Biochemist: The target is meiotic recombination protein DMC1 from Leotiomycetes.

Target sequence: MSAPLPGGFLPSPLPSPTPSTPSISSPHTHTSLPHPRPRPLRPGSGREETTRRWVENALLKVSRRYVKKFQPVEMRGDGGGAEARGYERMGDVCRDLGEVVDVLWRSGTPSLQIPYLFNIALAVSTYLPAFPAAPGATFELLGKMDHALASLLGGKDMASGEALPGLEEEGSGMSRTDMVRCKSIVEQTRVVVVEVMGREGEVEDEGSMATVTEDDGTDGGDMQMGWDEEEPELHNMDVAKVYENTIVRLDEALNRGTAYDVGASS

Starting minibinder: SIDEVLQIAKTLEQAALSLPATDADQKIFMKKLDEFSKYLDMFSSMTLGFTKDNMLELLDMSDSISDDDAIEEVERRARQ

Computed backbone of the complex, before any changes:
């Protein structure tokens, strides 16, 4: 009597279930950047200079290691270690850039954040085509970038709703020139992501978008083609999600500035 | 100075990246960039080589602590 249930569907079907597993929160950064310090660093202060030098040095090391990817093999062995050999995987680039984003965000200093985040965004677009696609790492980095840029546009942390350091009076950290440049960068990035992630071929091992192979239509008509559900992968990552929060805020801010006659006579 | 070296390396790297990867001029730029990266490695060892975590710790320290003292404290912790 105890449970004669036909239960048993041990399901293959899983509702990939469980978002509540720690997969998202544990791996962490899906949505959040660390809380920034409460006040921006003062221009020229020792901490501001130390942070600026650290960021520039880190970005330079990334660029240098990127360029080493194109060196002849015999020159690559000089440094010992992976950095001497150049980057081989976009996932490693994304990890290194993500560390710089974390430091920039924590600095709470828009005058550091905006120019270097733009540099990082351009770097991502430049580097992506040179490696096999790495969807998981790429979208994770771009999620951090979207969080940071969208928050700076609105003057508030988009996750917590709290005003960003130094922006409580202004409402936005970006000038109109910054917004125009930001829009150009984010639109370019979406194009590059479509091109890189649409290539069928090698995909980096980590977080791969597993070749969605051609489930060519089978002759049978309705078959159960394999869906790759078991890899709760991001085969459905939509390019529209790349910078989606940033683009929304840019459209709002730039359309607001399209006023025409309102201040015309004054 | 470190700022000058970083700016020169950045300029050379940007110039190299603006050429096709198979361009012979890019290879010349890469060799020059490798020379400057030697100096950068030396600078890293002179600046104590703060990790990301060291930087986050520095940024979390109270503003009531002077910048020099905050930097020295992070250096001290990094040596442990």

Structural biologist: All structures and outcomes here are computed, and none has been checked by experiment.

Biochemist: What do the binder replacements D3N and M61A do?

Structural biologist: They are predicted to be neutral, so the starting design remains the reference. Position 3 trades a salt bridge with target R53 for hydrogen bonds to E49 and R53. Loop position 61 loses its backbone bond to target R37 but keeps the one to R47, which needs no particular side chain.

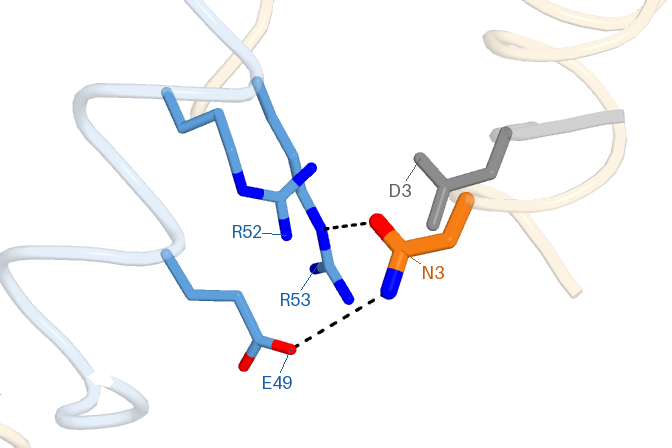
Binder D3N near target E49, R52 and R53, with the old side chain gray, the new one orange and target residues blue. These views use one predicted model apiece and draw its polar contacts as dashes; the discussion ignores those that don't recur across predictions.

Biochemist: How about L17M with F43Y?

Structural biologist: This pair is predicted to boost binding and becomes the reference. In helix 1, leucine touched target Y66, while the longer, flexible methionine also reaches V67, plausibly covering more hydrophobic surface. Neither residue at 43 makes a lasting target contact here, though the effects cannot be separated.

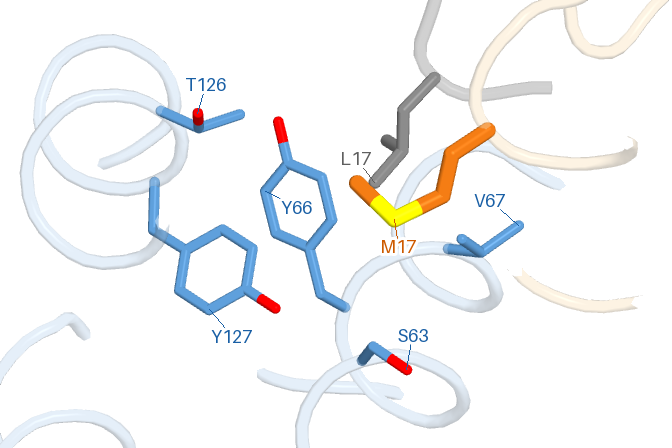
L17M beside target S63, Y66, V67, T126 and Y127.

Biochemist: And L6I, D34N and K52E?

Structural biologist: That design is computed to be unfavorable and is dropped. K52, in helix 3, formed a salt bridge with target D102; glutamate instead brings negative charge close to E99 and D102, suggesting repulsion. Position 34 also loses its bridge to target R64, and position 6 moves from R53 and N57 to E56 and L60.

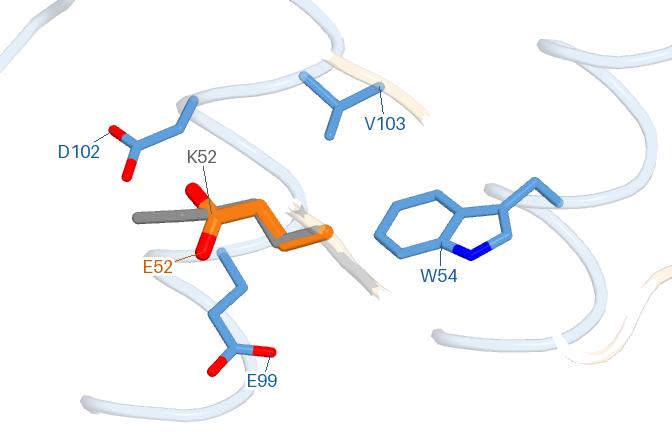
K52E with target W54, E99, D102 and V103.

Biochemist: What happens with E13Y and L56M?

Structural biologist: They are predicted to diminish binding, so the reference stands. Tyrosine gives up glutamate's hydrogen bond to target S63 and adds contact with R64. Methionine keeps leucine's target partners, V103 and R106, and adds P34 and D102. Meanwhile binder D3 and L6 lose hold of target R53, which may outweigh those gains.

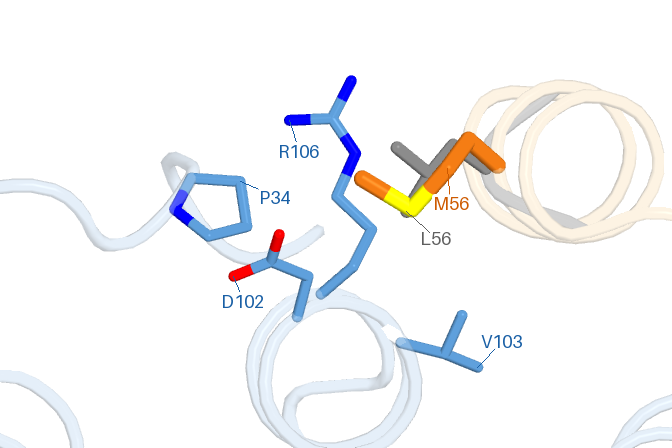
L56M among target P34, D102, V103 and R106.

Biochemist: What about L6Q with M55W?

Structural biologist: The pair is predicted to be strongly deleterious and is discarded. Tryptophan meets the same target residues as methionine, T50, T51, W54 and V103, but the binder repositions, perhaps to accommodate the bulky ring. Glutamine at 6 also abandons target R53 and N57, so either replacement could be responsible.

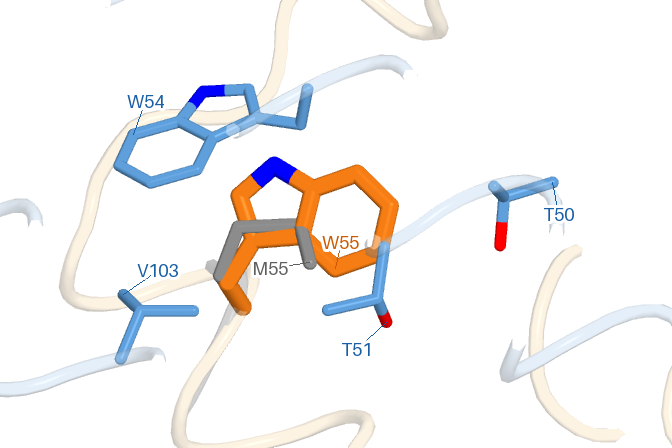
M55W against target T50, T51, W54 and V103.

Biochemist: And D60E with M61L?

Structural biologist: These are computed to be neutral and are not kept. The longer acid still pairs with target R106, and the backbone at 61 still bonds to R47, so the chemistry is preserved.

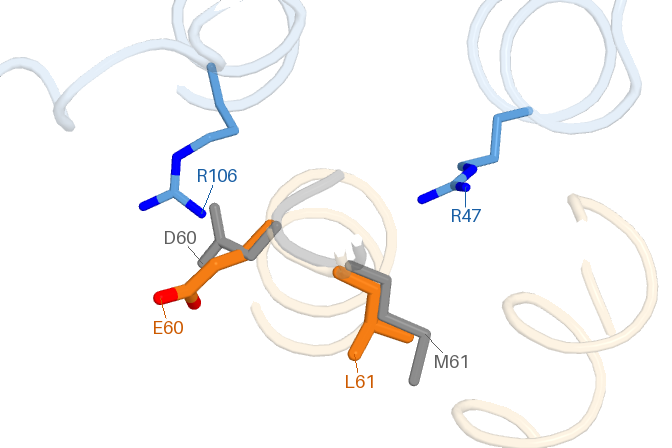
M61L and D60E near target R47 and R106.

Biochemist: How do F50M and L56Y fare?

Structural biologist: Binding is predicted to diminish, and the reference holds. Position 50 retains its backbone bond to target W54. Tyrosine at 56 adds target P34 and D102, but the binder settles differently and its E13 leaves target L60 and S63. The ring may be too large for this spot.

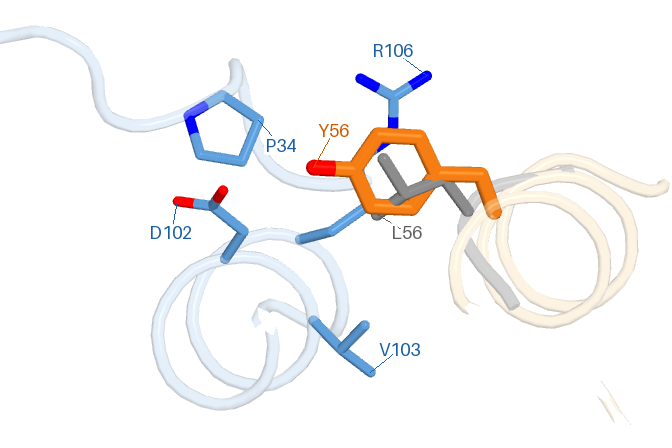
L56Y with target P34, D102, V103 and R106.

Biochemist: What of D3I and T47A?

Structural biologist: They are computed to be unfavorable and are left behind. Isoleucine cannot keep aspartate's salt bridges to target R52 and R53, and lies against N119 as the binder reorients. Alanine loses threonine's contact with target T50. Since asparagine was tolerated at 3, polarity may matter more there than charge.

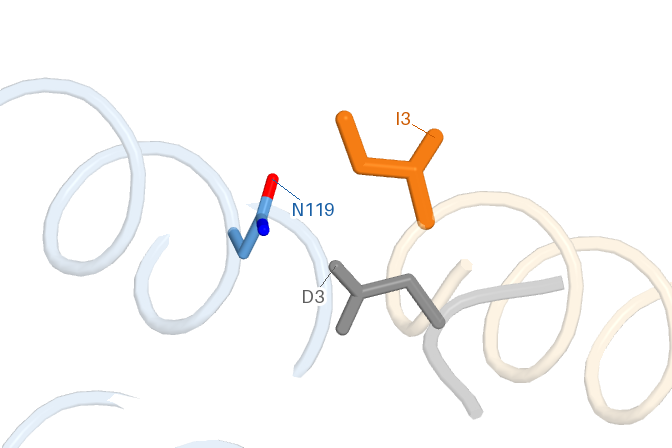
D3I near target N119, with the old binder laid onto the new pose.

Biochemist: And E13Y, Q26P and S66D together?

Structural biologist: This combination is computed to be favorable and becomes the reference. Y13 now rests against target S63 and V67, where glutamate met L60 and S63. Glutamine at 26 only grazed the target, whereas proline sits against P72, and binder F29 gains target V67 and F70. Position 66 stays marginal. Better nonpolar coverage is a plausible cause, but E13Y also appeared in an unfavorable design, so it cannot take the credit alone.

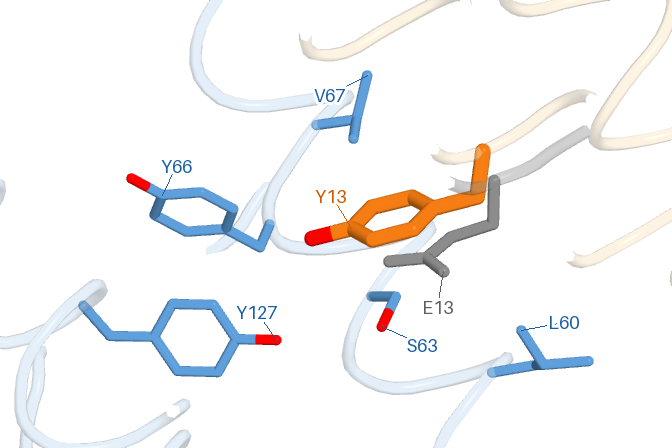
E13Y beside target L60, S63, Y66, V67 and Y127.

Biochemist: What comes of A9S, K10L and L56H?

Structural biologist: The prediction is deleterious, so none is retained. Position 9 hardly engages the target either way. Leucine at 10 forfeits lysine's salt bridge to target E56 and its contact with L60, a possible cause. Histidine at 56 stays against target V103, adds D102 and hydrogen-bonds to R106.

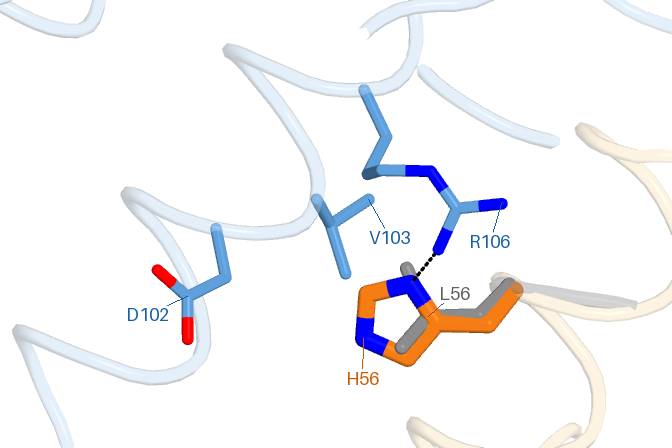
L56H near target D102, V103 and R106.

Biochemist: How about D67P and I71V in helix 4?

Structural biologist: They are predicted to be neutral, leaving the reference unchanged. Proline touches target S45 but loses aspartate's salt bridge to R47 and hydrogen bond to the G46 backbone. Valine only skims G46, which isoleucine contacted. The contacts do not explain why these losses cost so little.

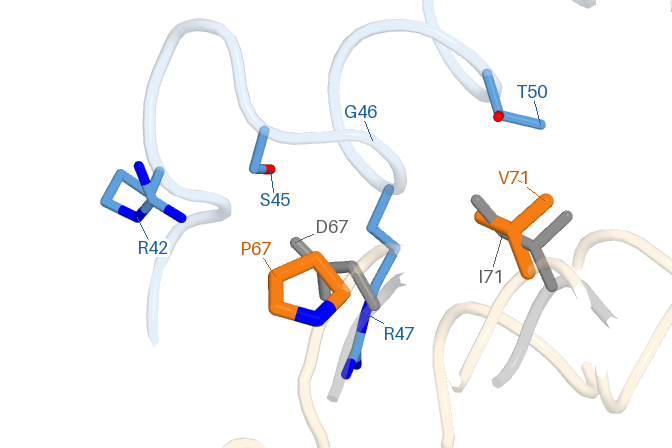
D67P and I71V with target R42, S45, G46, R47 and T50.

Biochemist: And I2A, F29M and F50A?

Structural biologist: This design is also computed to be neutral and is set aside. Position 2 largely releases target R53, and position 29 leaves V67, F70, Q71 and P72. Alanine at 50 loses target T50 but keeps the backbone bond to W54. These side chains therefore seem dispensable.

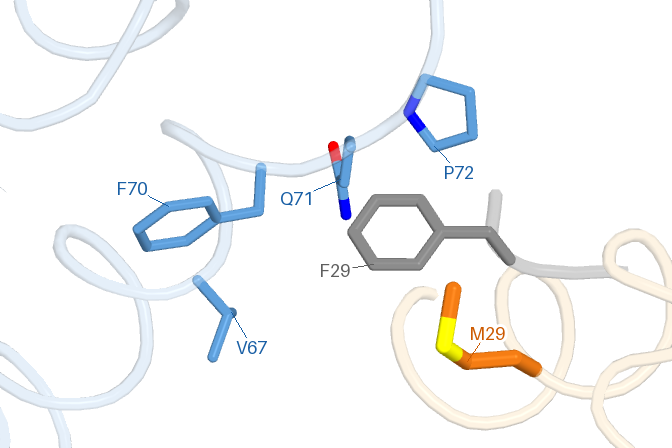
F29M by target V67, F70, Q71 and P72.

Biochemist: What if F29M comes with L40A and K52H?

Structural biologist: The predicted effect is neutral, and the reference stays. M29 just brushes target F70, and alanine at 40 keeps L60 but loses K61 and R64. Histidine at 52 touches target E99 without bridging to D102, suggesting that avoiding an acid there matters more than keeping the salt bridge.

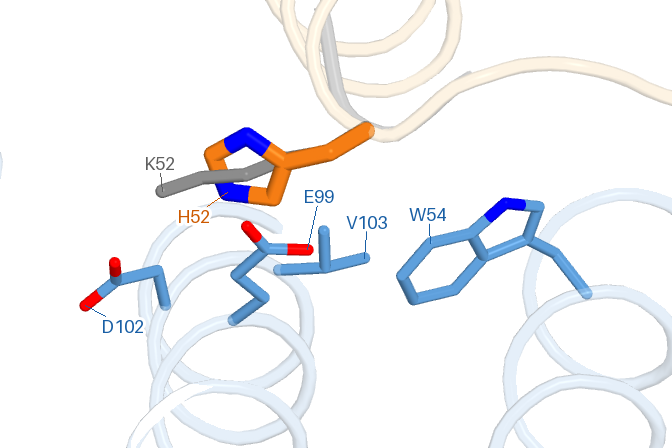
K52H with target W54, E99, D102 and V103.

Biochemist: And L33I with I71F?

Structural biologist: No real change in binding is predicted, so neither is adopted. Isoleucine preserves leucine's contacts with target V67 and K68. Phenylalanine extends from target G46 to R47 and T50, without evident benefit.

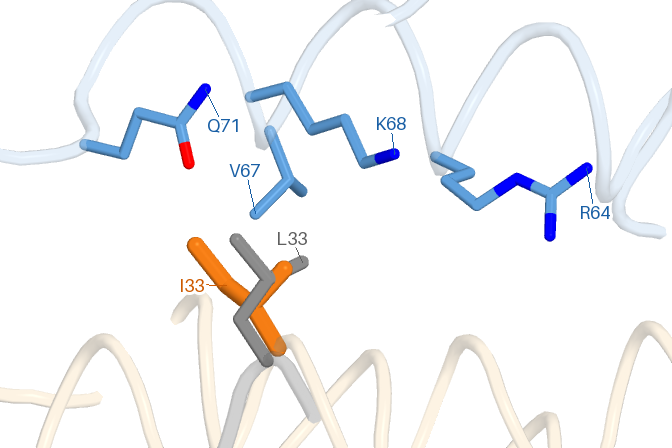
L33I near target R64, V67, K68 and Q71.

Biochemist: What do K52A, D63E and D67L do?

Structural biologist: They are predicted to diminish binding sharply and are dropped. E63 keeps the salt bridge to target R37, but A52 loses the one to D102 and L67 the one to R47. The binder moves, and its K10 parts from target E56. Losing the bridge at 52 or 67 was tolerated in other designs, so the combined loss, or these particular side chains, may be the problem.

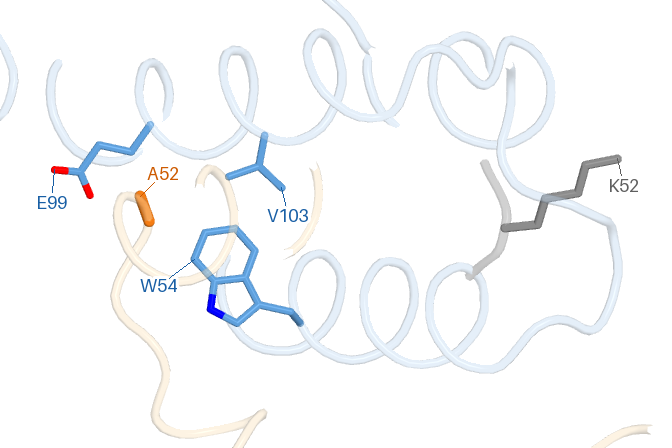
K52A near target W54, E99 and V103, with the old binder laid onto the new pose.

Biochemist: And F29W, L56Q and D67E?

Structural biologist: These are computed to be neutral and are not carried forward. Tryptophan keeps target F70 and Q71 but loses V67 and P72. Glutamine retains R106 while losing V103, and glutamate preserves the interactions with G46 and R47.

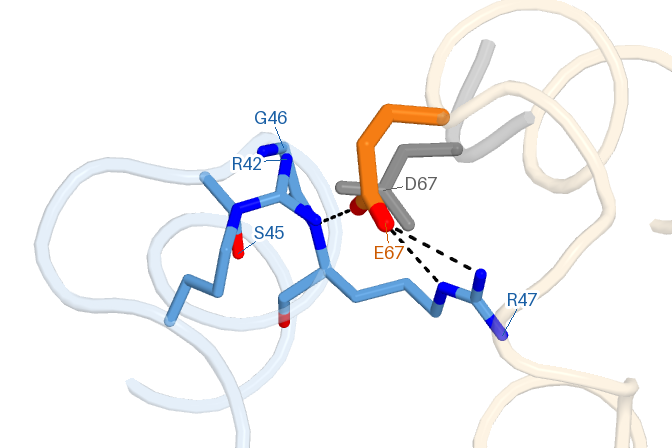
D67E beside target R42, S45, G46 and R47.

Biochemist: Which design is best overall?

Structural biologist: The one carrying E13Y, L17M, Q26P, F43Y and S66D. It is predicted to bind far better than the start, with a confidently modelled interface.

Final sequence: SIDEVLQIAKTLYQAAMSLPATDADPKIFMKKLDEFSKYLDMYSSMTLGFTKDNMLELLDMSDSIDDDDAIEEVERRARQ

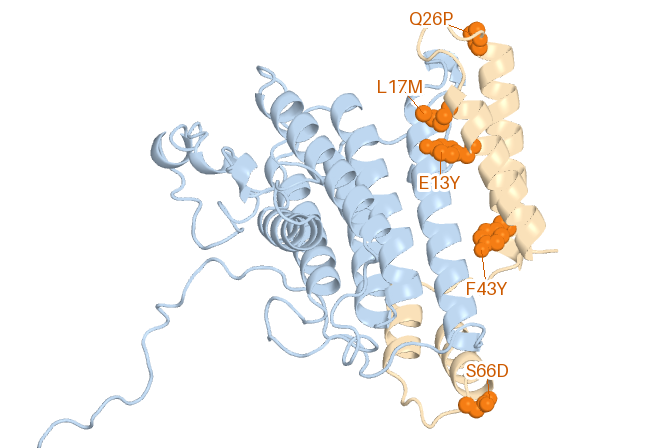
The final complex, with the target pale blue, the binder pale orange and side chains that differ from the start as orange spheres.

Biochemist: So what does this target want from a binder?

Structural biologist: The predictions favor nonpolar coverage of target Y66, V67 and P72, supplied by binder Y13, M17, P26 and L33. Along the same target helix, binder Y43 now meets R53, E56 and N57. At the other patch, they favor medium-sized hydrophobic residues: binder M55 against target W54 and V103, and L56 and L59 beside R106.

They also favor complementary charges: binder K10 and K52 facing target E56 and D102, and acids at 41, 60, 63 and 67 facing R64, R106, R37 and R47. Binder positions 50 and 61 bond through their backbones and tolerate smaller side chains.

Although replacements were never isolated, the predictions argue against an acid at 52, tryptophan at 55, aromatic rings at 56, a hydrophobic residue at 3 or 10, replacing L6, and removing the charges at 52 and 67 together.